Biochemist: The target is a DUF4258 domain-containing protein: MEIKILHHAKQRMEAYNVDEDTVQEAIRNPDREVPGHGGRQIAQKKLDGYVLRVVYEKQNHKKVVVTVYKARRERYEI

The starting binder is an antibody Fv: VH: QVQLQESGPGLVKPSQTLSLTCSFSGFSFSTDEYGVGWIRQPSGKGLEWLAHIENDDNKFYNPSLKSRLTISKDTSKNQVSLKITSVTAADTAVYFCAHNELDSGFFDYWGQGTLVTVSS VL: DIQMTQSTSSLSASVGDRVTITCRASQSLYNELNWYQQKPGKAVKLLIYYASNLESGVPSRFSGSGSGTDYTLTISSLQQEDFATYFCQQGSTISATFGQGTKLEIK

Structure prediction before any mutation:
Amino acid sequence: MEIKILHHAKQRMEAYNVDEDTVQEAIRNPDREVPGHGGRQIAQKKLDGYVLRVVYEKQNHKKVVVTVYKARRERYEI
Amino acid sequence: QVQLQESGPGLVKPSQTLSLTCSFSGFSFSTDEYGVGWIRQPSGKGLEWLAHIENDDNKFYNPSLKSRLTISKDTSKNQVSLKITSVTAADTAVYFCAHNELDSGFFDYWGQGTLVTVSS
Amino acid sequence: DIQMTQSTSSLSASVGDRVTITCRASQSLYNELNWYQQKPGKAVKLLIYYASNLESGVPSRFSGSGSGTDYTLTISSLQQEDFATYFCQQGSTISATFGQGTKLEIK
Repeated sequence: MEIKILHHAKQRMEAYNVDEDTVQEAIRNPDREVPGHGGRQIAQKKLDGYVLRVVYEKQNHKKVVVTVYKARRERYEI
Repeated sequence: QVQLQESGPGLVKPSQTLSLTCSFSGFSFSTDEYGVGWIRQPSGKGLEWLAHIENDDNKFYNPSLKSRLTISKDTSKNQVSLKITSVTAADTAVYFCAHNELDSGFFDYWGQGTLVTVSS
Repeated sequence: DIQMTQSTSSLSASVGDRVTITCRASQSLYNELNWYQQKPGKAVKLLIYYASNLESGVPSRFSGSGSGTDYTLTISSLQQEDFATYFCQQGSTISATFGQGTKLEIK
């Protein structure tokens, strides 16, 4: 399965010091997956001190990562 | 419900620093994952994004203006501030602050805007 | 940066008309395209997000369509309160960019 990471997500990954392998692992092996706005999906992965939330959309044979962000672990209890 | 309101000086002389404050309610940086951005509109012209600050204090700036912009937040007061240094007539505009959820690239709630005129 | 073009700067229409407003991006947006309504002295209002999703509280006469570089906002039956300026905005980069706006006026 192919994963494409859009520019918005890459800009946040740079600011957060999160590499592509971490984003791809969150999509392949999420701790939880929930729906987001407009039919998008959010893959959640527990990391040290936070939950990485990866917002993506399925397009054909791809998962297109539209953005990422860090969330408080206690808010998302996974 | 989310509400935002801008405040600013109204009139600023050229070469001075413009300071703007966004006061908001209906969300908090201490308990929620949100961002607040600044967008401006010169009279009869389009909208220009300036800067954005997230709840964890990550900051993003319009690259063409970055050297003149400083965004900050005061979490306890529910305020976001923007400073623009060395202003000119080109900085005359209506200034908006706007809310967005971090999972999106859109601005779902906006203030009414505050006019700032740069004139000697 | 991604340039956003609204080729029509103003449009005259009557209550009850079907109105379309177009927006073109300089590169593909992957549906990271949003529509806003602006009235003088009022807060800007989000209408449509992700090209076609209606924001909560927005009347169903508003709809969005398009993909890639070409997007359209449609008002199916224009109401008196719909006379305003409409902007598209790309959310594909953190440095958001907006179209120049299309002012919708009473004929």

How does it sit?

Structural biologist: Every structure and shift in binding here is computed, not measured. Numbering runs sequentially along each chain; H: and L: mark the heavy and light chains, and target residues have no prefix.

H:Glu33 forms salt bridges with Arg72 and Arg75, while CDR-H2 meets the helix carrying Arg12, Ala15 and Tyr16. CDR-H3 reaches the strand residues His37 and Tyr69. The light chain engages His37 and Arg40, and its CDR-L3 lies along His7, His8 and Gln11.

Biochemist: What does the first step, H:Asn58 to Ile, do?

Structural biologist: It is predicted to boost binding, and becomes the template, the best design so far on which later changes are made. Both side chains rest against Tyr16, but the nonpolar isoleucine probably suits the ring better. Nearby in CDR-H2, H:Phe60 gains contact with Arg12.

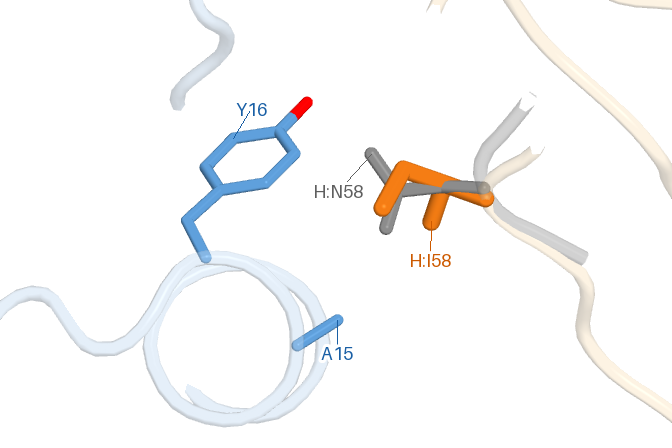
H:Asn58 to Ile beside Ala15 and Tyr16, with the old side chain gray, the new one orange and target residues blue. These views use one predicted model apiece and draw its polar contacts as dashes; the text counts only contacts that most of the models share.

Biochemist: And L:Ile94 to His, in CDR-L3?

Structural biologist: Predicted binding diminishes sharply. Isoleucine nestles against His8 and Gln11, with a backbone hydrogen bond to Gln11. The histidine variant cannot be placed reliably, so a poor fit for its polar ring is only an inference.

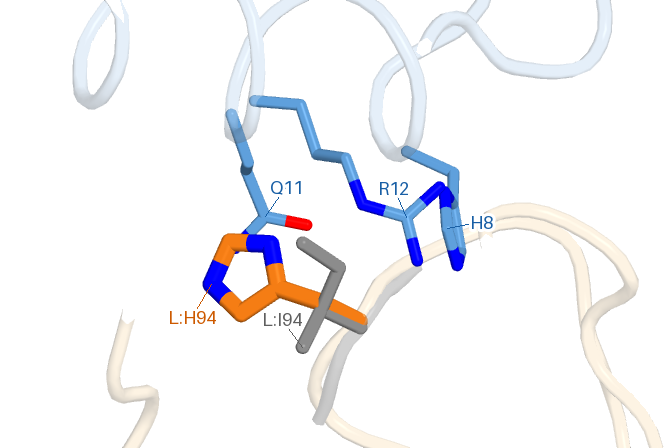
L:Ile94 to His, laid onto the template's pose near His8, Gln11 and Arg12.

Biochemist: What about L:Ile94 to Phe?

Structural biologist: That too is predicted to diminish binding greatly. Phenylalanine keeps isoleucine's contacts and adds Arg12, but H:Thr31 and H:Glu33 lose their bonds to Arg72. Shape seems to matter here as well as nonpolar character.

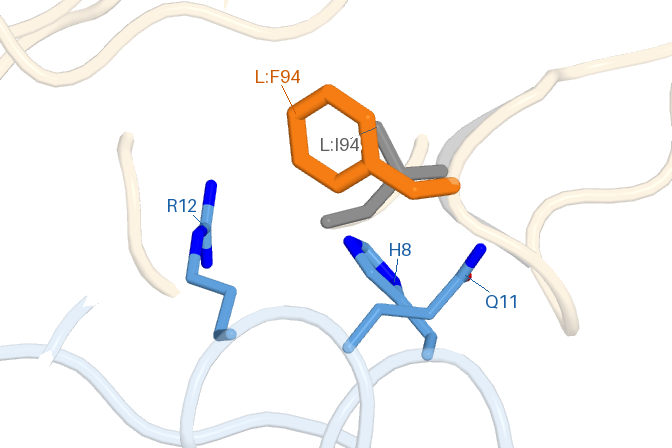
L:Ile94 to Phe with His8, Gln11 and Arg12.

Biochemist: And L:Ile94 to Asp?

Structural biologist: Expected binding falls steeply. No dependable pose emerges, though a short, charged side chain is plausibly a poor substitute for isoleucine's packing against the helix.

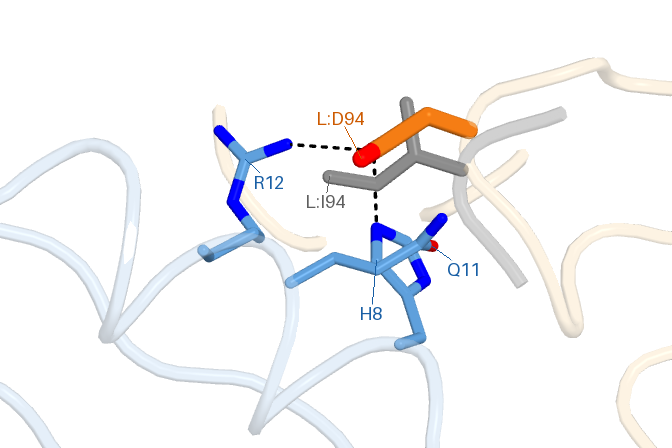
L:Ile94 to Asp near His8, Gln11 and Arg12.

Biochemist: How does H:Glu54 to Trp fare, in CDR-H2?

Structural biologist: It is predicted to diminish binding severely. Glutamate forms a salt bridge with Arg12 and a hydrogen bond with Tyr16. The variant's placement is uncertain, but tryptophan removes the charge and may be too bulky.

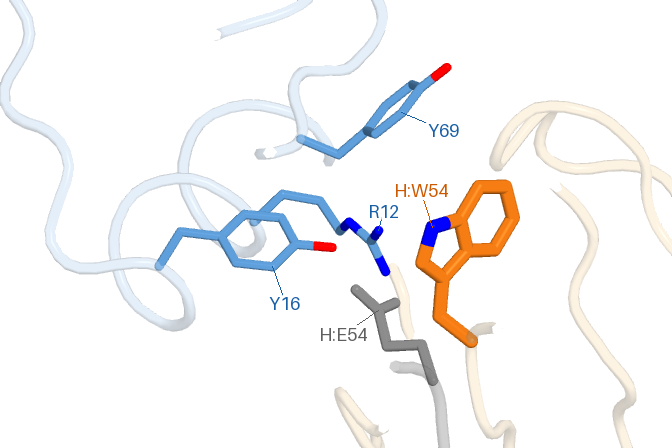
H:Glu54 to Trp with Arg12, Tyr16 and Tyr69.

Biochemist: What about H:Tyr34 to Val, in CDR-H1?

Structural biologist: Modelled binding gets a boost, and valine joins the template. Neither residue touches the target consistently. A backbone hydrogen bond to Arg72 passes from H:Thr31 to H:Phe29, hinting at a loop adjustment, but the contacts don't explain the gain.

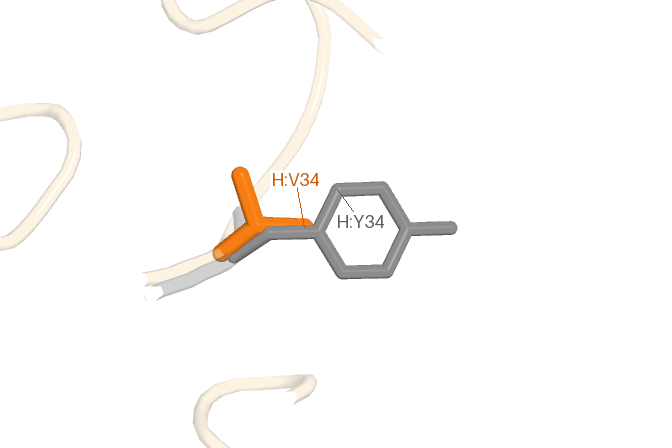
H:Tyr34 to Val, with no target residue close enough to draw.

Biochemist: Suppose H:Ser30 to Gln, H:Asn100 to Trp and L:Ile94 to Tyr come together?

Structural biologist: The set is predicted to diminish binding greatly. H:Gln30 keeps the backbone bond to Arg72, H:Trp100 loses asparagine's faint contact with Arg12, and L:Tyr94 holds Gln11 but releases His8. The salt bridge from H:Glu33 to Arg72 also goes. No single change can be blamed.

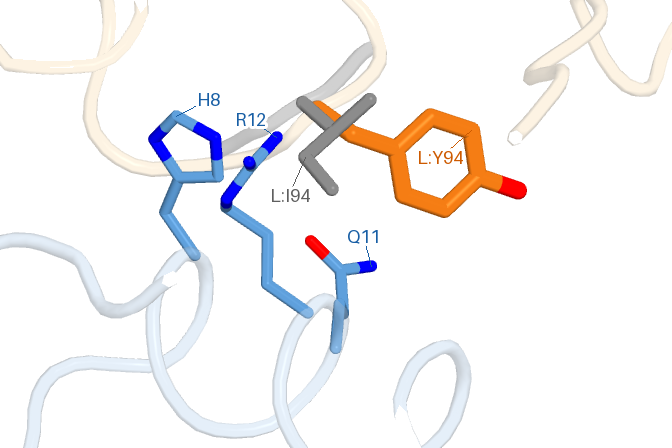
L:Ile94 to Tyr beside His8, Gln11 and Arg12.

Biochemist: And L:Tyr49 to Arg, in the framework?

Structural biologist: Predicted binding diminishes. Tyrosine lies against His37, whereas arginine only grazes it, suggesting that tyrosine's ring fits this spot better.

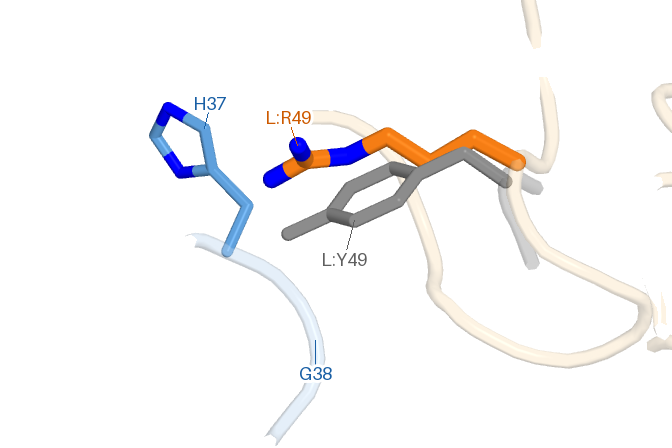
L:Tyr49 to Arg near His37 and Gly38.

Biochemist: What comes of H:Glu54 to Asp, H:Ile58 to Lys and L:Glu32 to Gln?

Structural biologist: Together they are predicted to boost binding, and all three enter the template. The shorter H:Asp54 still bonds to Arg12 and Tyr16, while H:Lys58 touches Ala15 as well as Tyr16. In CDR-L1, L:Gln32 stays against Val66 and trades the Arg40 salt bridge for hydrogen bonds to Arg40 and Glu57. A neutral amide may sit more comfortably between those opposite charges. H:Asp56 also gains Tyr16 and H:Leu102 loses Arg12, but this step cannot apportion credit.

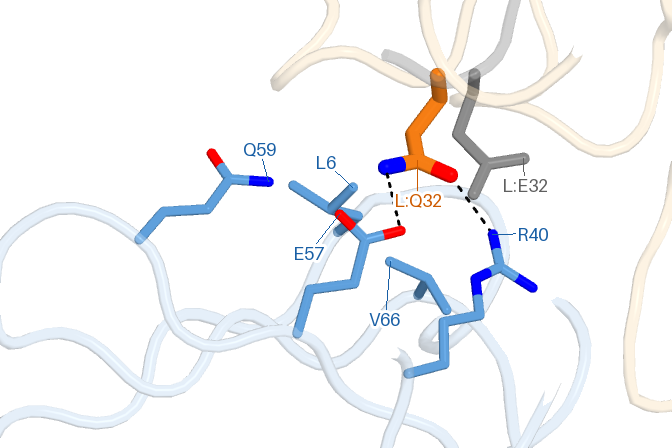
L:Glu32 to Gln among Leu6, Arg40, Glu57, Gln59 and Val66.

Biochemist: What about the reversal, H:Lys58 to Ile?

Structural biologist: Predicted binding is essentially unchanged, so lysine stays. Isoleucine keeps Tyr16 but loses Ala15, and H:Asp56 lets go of Tyr16. The preceding gain therefore probably owes more to H:Asp54, L:Gln32 or both.

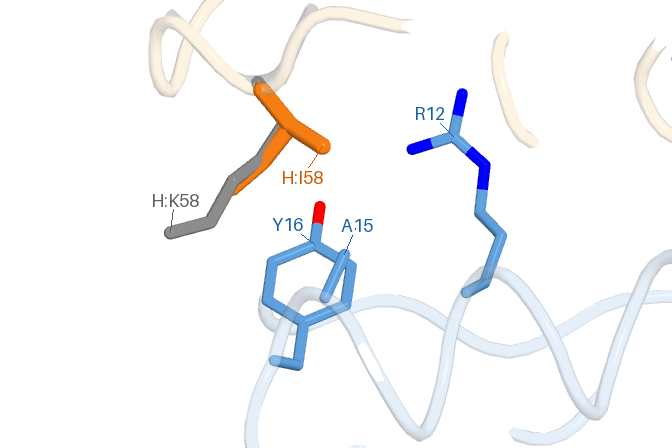
H:Lys58 to Ile with Arg12, Ala15 and Tyr16.

Biochemist: And H:Asn55 to Asp, in the same loop?

Structural biologist: It is predicted to diminish binding sharply. Asparagine just brushes Arg72, while aspartate forms a salt bridge with Arg75. However, H:Asp54 loses its hydrogen bond to Tyr16, H:Asp56 its packing there, and H:Glu33 its contact with Ala71. The new pairing may pull the loop out of position.

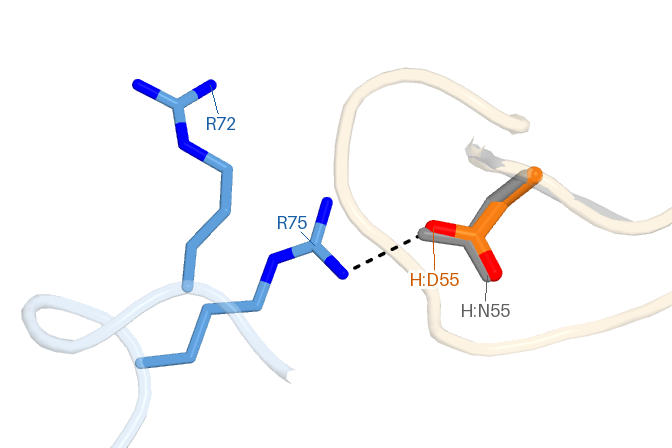
H:Asn55 to Asp near Arg72 and Arg75.

Biochemist: How does L:Tyr49 to Trp do?

Structural biologist: Computed binding drops a long way. Tryptophan keeps His37 and reaches Gly38, but in CDR-H3, H:Asp103 replaces H:Glu101 as a hydrogen-bond partner of His37 and leaves Ile42. The larger ring may disturb that loop.

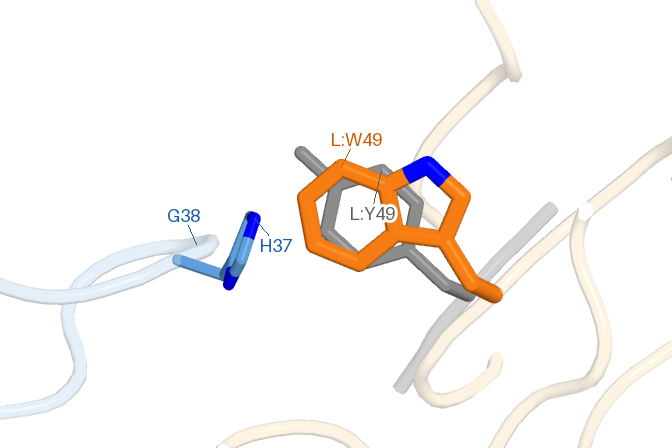
L:Tyr49 to Trp beside His37 and Gly38.

Biochemist: And L:Ile94 to Pro?

Structural biologist: Binding is predicted to diminish greatly. There is no trustworthy pose to inspect. Proline restricts the backbone and lacks an amide hydrogen, which could upset the fit against His8 and Gln11.

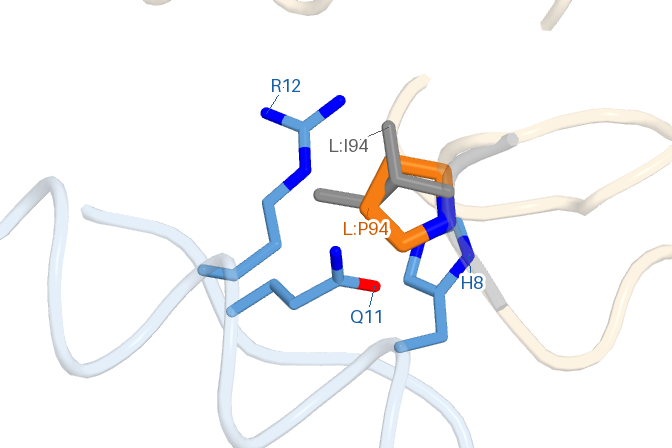
L:Ile94 to Pro, laid onto the template's pose near His8, Gln11 and Arg12.

Biochemist: What does H:Leu102 to Trp do, in CDR-H3?

Structural biologist: It greatly diminishes predicted binding. Leucine sits against Tyr69, and tryptophan may not fit that space, although the variant's pose is too uncertain to tell.

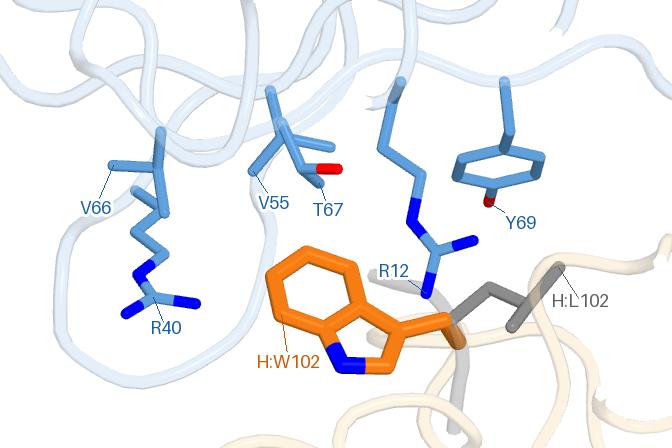
H:Leu102 to Trp among Arg12, Arg40, Val55, Val66, Thr67 and Tyr69.

Biochemist: What about H:Phe60 to Asp, L:Ser92 to Thr and L:Ile94 to Leu together?

Structural biologist: A large loss of binding is predicted. All three original residues meet the helix: H:Phe60 at Arg12 and Ala15, L:Ser92 at the His8 backbone, and L:Ile94 at His8 and Gln11. The variant has no reliable placement, and the effects cannot be separated.

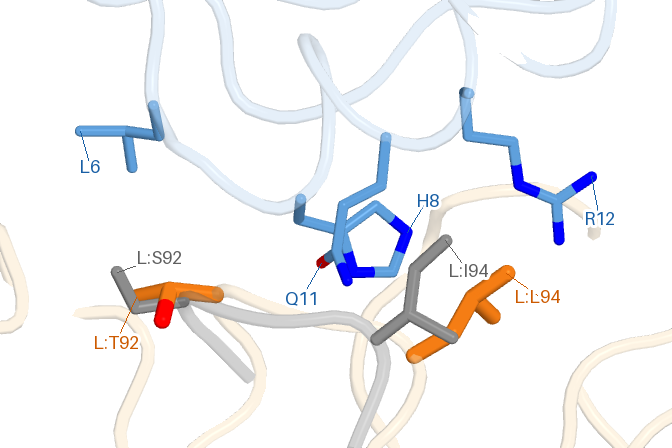
L:Ile94 to Leu and L:Ser92 to Thr, laid onto the template's pose near Leu6, His8, Gln11 and Arg12.

Biochemist: And H:Asp54 to Glu, H:Asp103 to Tyr and L:Thr93 to Pro?

Structural biologist: This step is predicted to diminish binding severely. H:Glu54 keeps both partners. H:Tyr103 touches His37 and Tyr69 but gives up aspartate's Arg53 salt bridge, Ile42 packing and backbone bond to Arg40. L:Pro93 loses threonine's contacts with His7 and His8. Those two changes look the likelier causes, though neither is isolated.

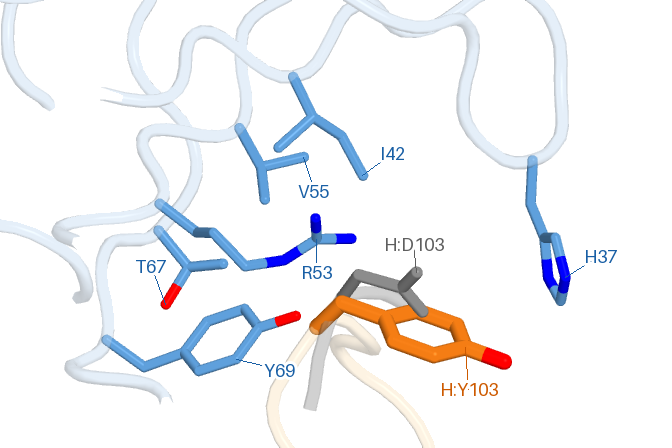
H:Asp103 to Tyr among His37, Ile42, Arg53, Val55, Thr67 and Tyr69.

Biochemist: How about L:Ser92 to Asp?

Structural biologist: Modelled binding diminishes. Aspartate keeps the backbone bond with His8 and adds a hydrogen bond to His7. Losses elsewhere may outweigh that, including the hydrogen bonds from H:Asp54 to Tyr16 and from the H:Asp103 backbone to Arg40.

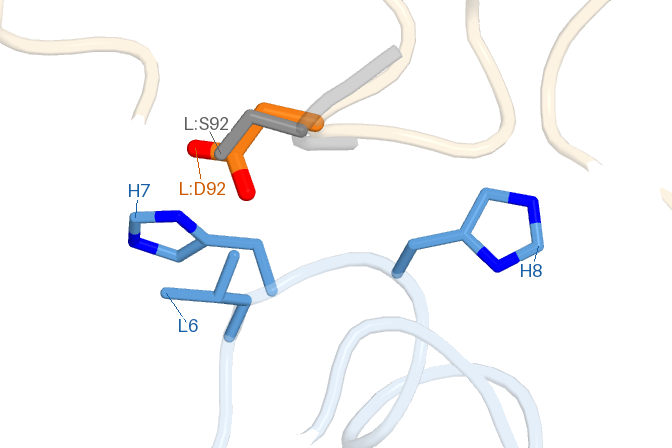
L:Ser92 to Asp with Leu6, His7 and His8.

Biochemist: And H:Asp32 to Thr, in CDR-H1?

Structural biologist: Predicted binding holds about level, and the template keeps aspartate. It only skims Arg72 and Arg75, and threonine skims Arg75, so this charge seems to contribute little.

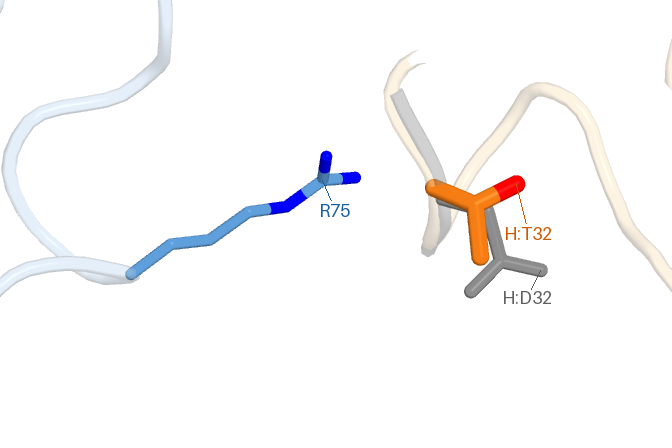
H:Asp32 to Thr near Arg75.

Biochemist: Which design comes out best?

Structural biologist: The one carrying H:Tyr34 to Val, H:Glu54 to Asp, H:Asn58 to Lys and L:Glu32 to Gln. Its interface is confidently modelled, and it is predicted to bind far better than the start: VH: QVQLQESGPGLVKPSQTLSLTCSFSGFSFSTDEVGVGWIRQPSGKGLEWLAHIDNDDKKFYNPSLKSRLTISKDTSKNQVSLKITSVTAADTAVYFCAHNELDSGFFDYWGQGTLVTVSS VL: DIQMTQSTSSLSASVGDRVTITCRASQSLYNQLNWYQQKPGKAVKLLIYYASNLESGVPSRFSGSGSGTDYTLTISSLQQEDFATYFCQQGSTISATFGQGTKLEIK

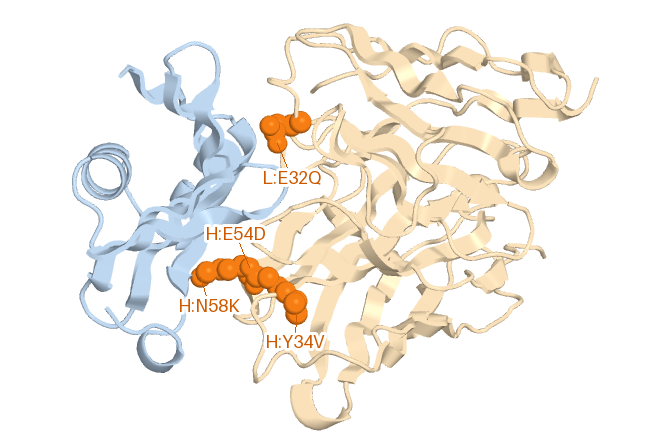
The whole final complex, with the target pale blue, the binder pale orange and side chains that differ from the start as orange spheres.

Biochemist: So what does this target want from a binder?

Structural biologist: Along the helix, the predictions favor isoleucine at L:94 against His8 and Gln11, backbone bonds from L:Ser92 and L:Thr93 to His8, and an acid at H:54 for Arg12 and Tyr16. Isoleucine or lysine serves at H:58, alongside H:Phe60.

Across the strands, they favor L:Tyr49 against His37 and H:Leu102 against Tyr69. The best design also pairs H:Asp103 with Arg53 and sets neutral L:Gln32 between Arg40 and Glu57, though the evidence for those comes from combined changes. CDR-H1 covers Arg72 and Arg75, with valine preferred to tyrosine at H:34.

The predictions disfavor rings or an acid at L:94, tryptophan at H:54, H:102 or L:49, arginine at L:49, and extra acids at H:55 or L:92, where a new contact comes with the loss of existing ones.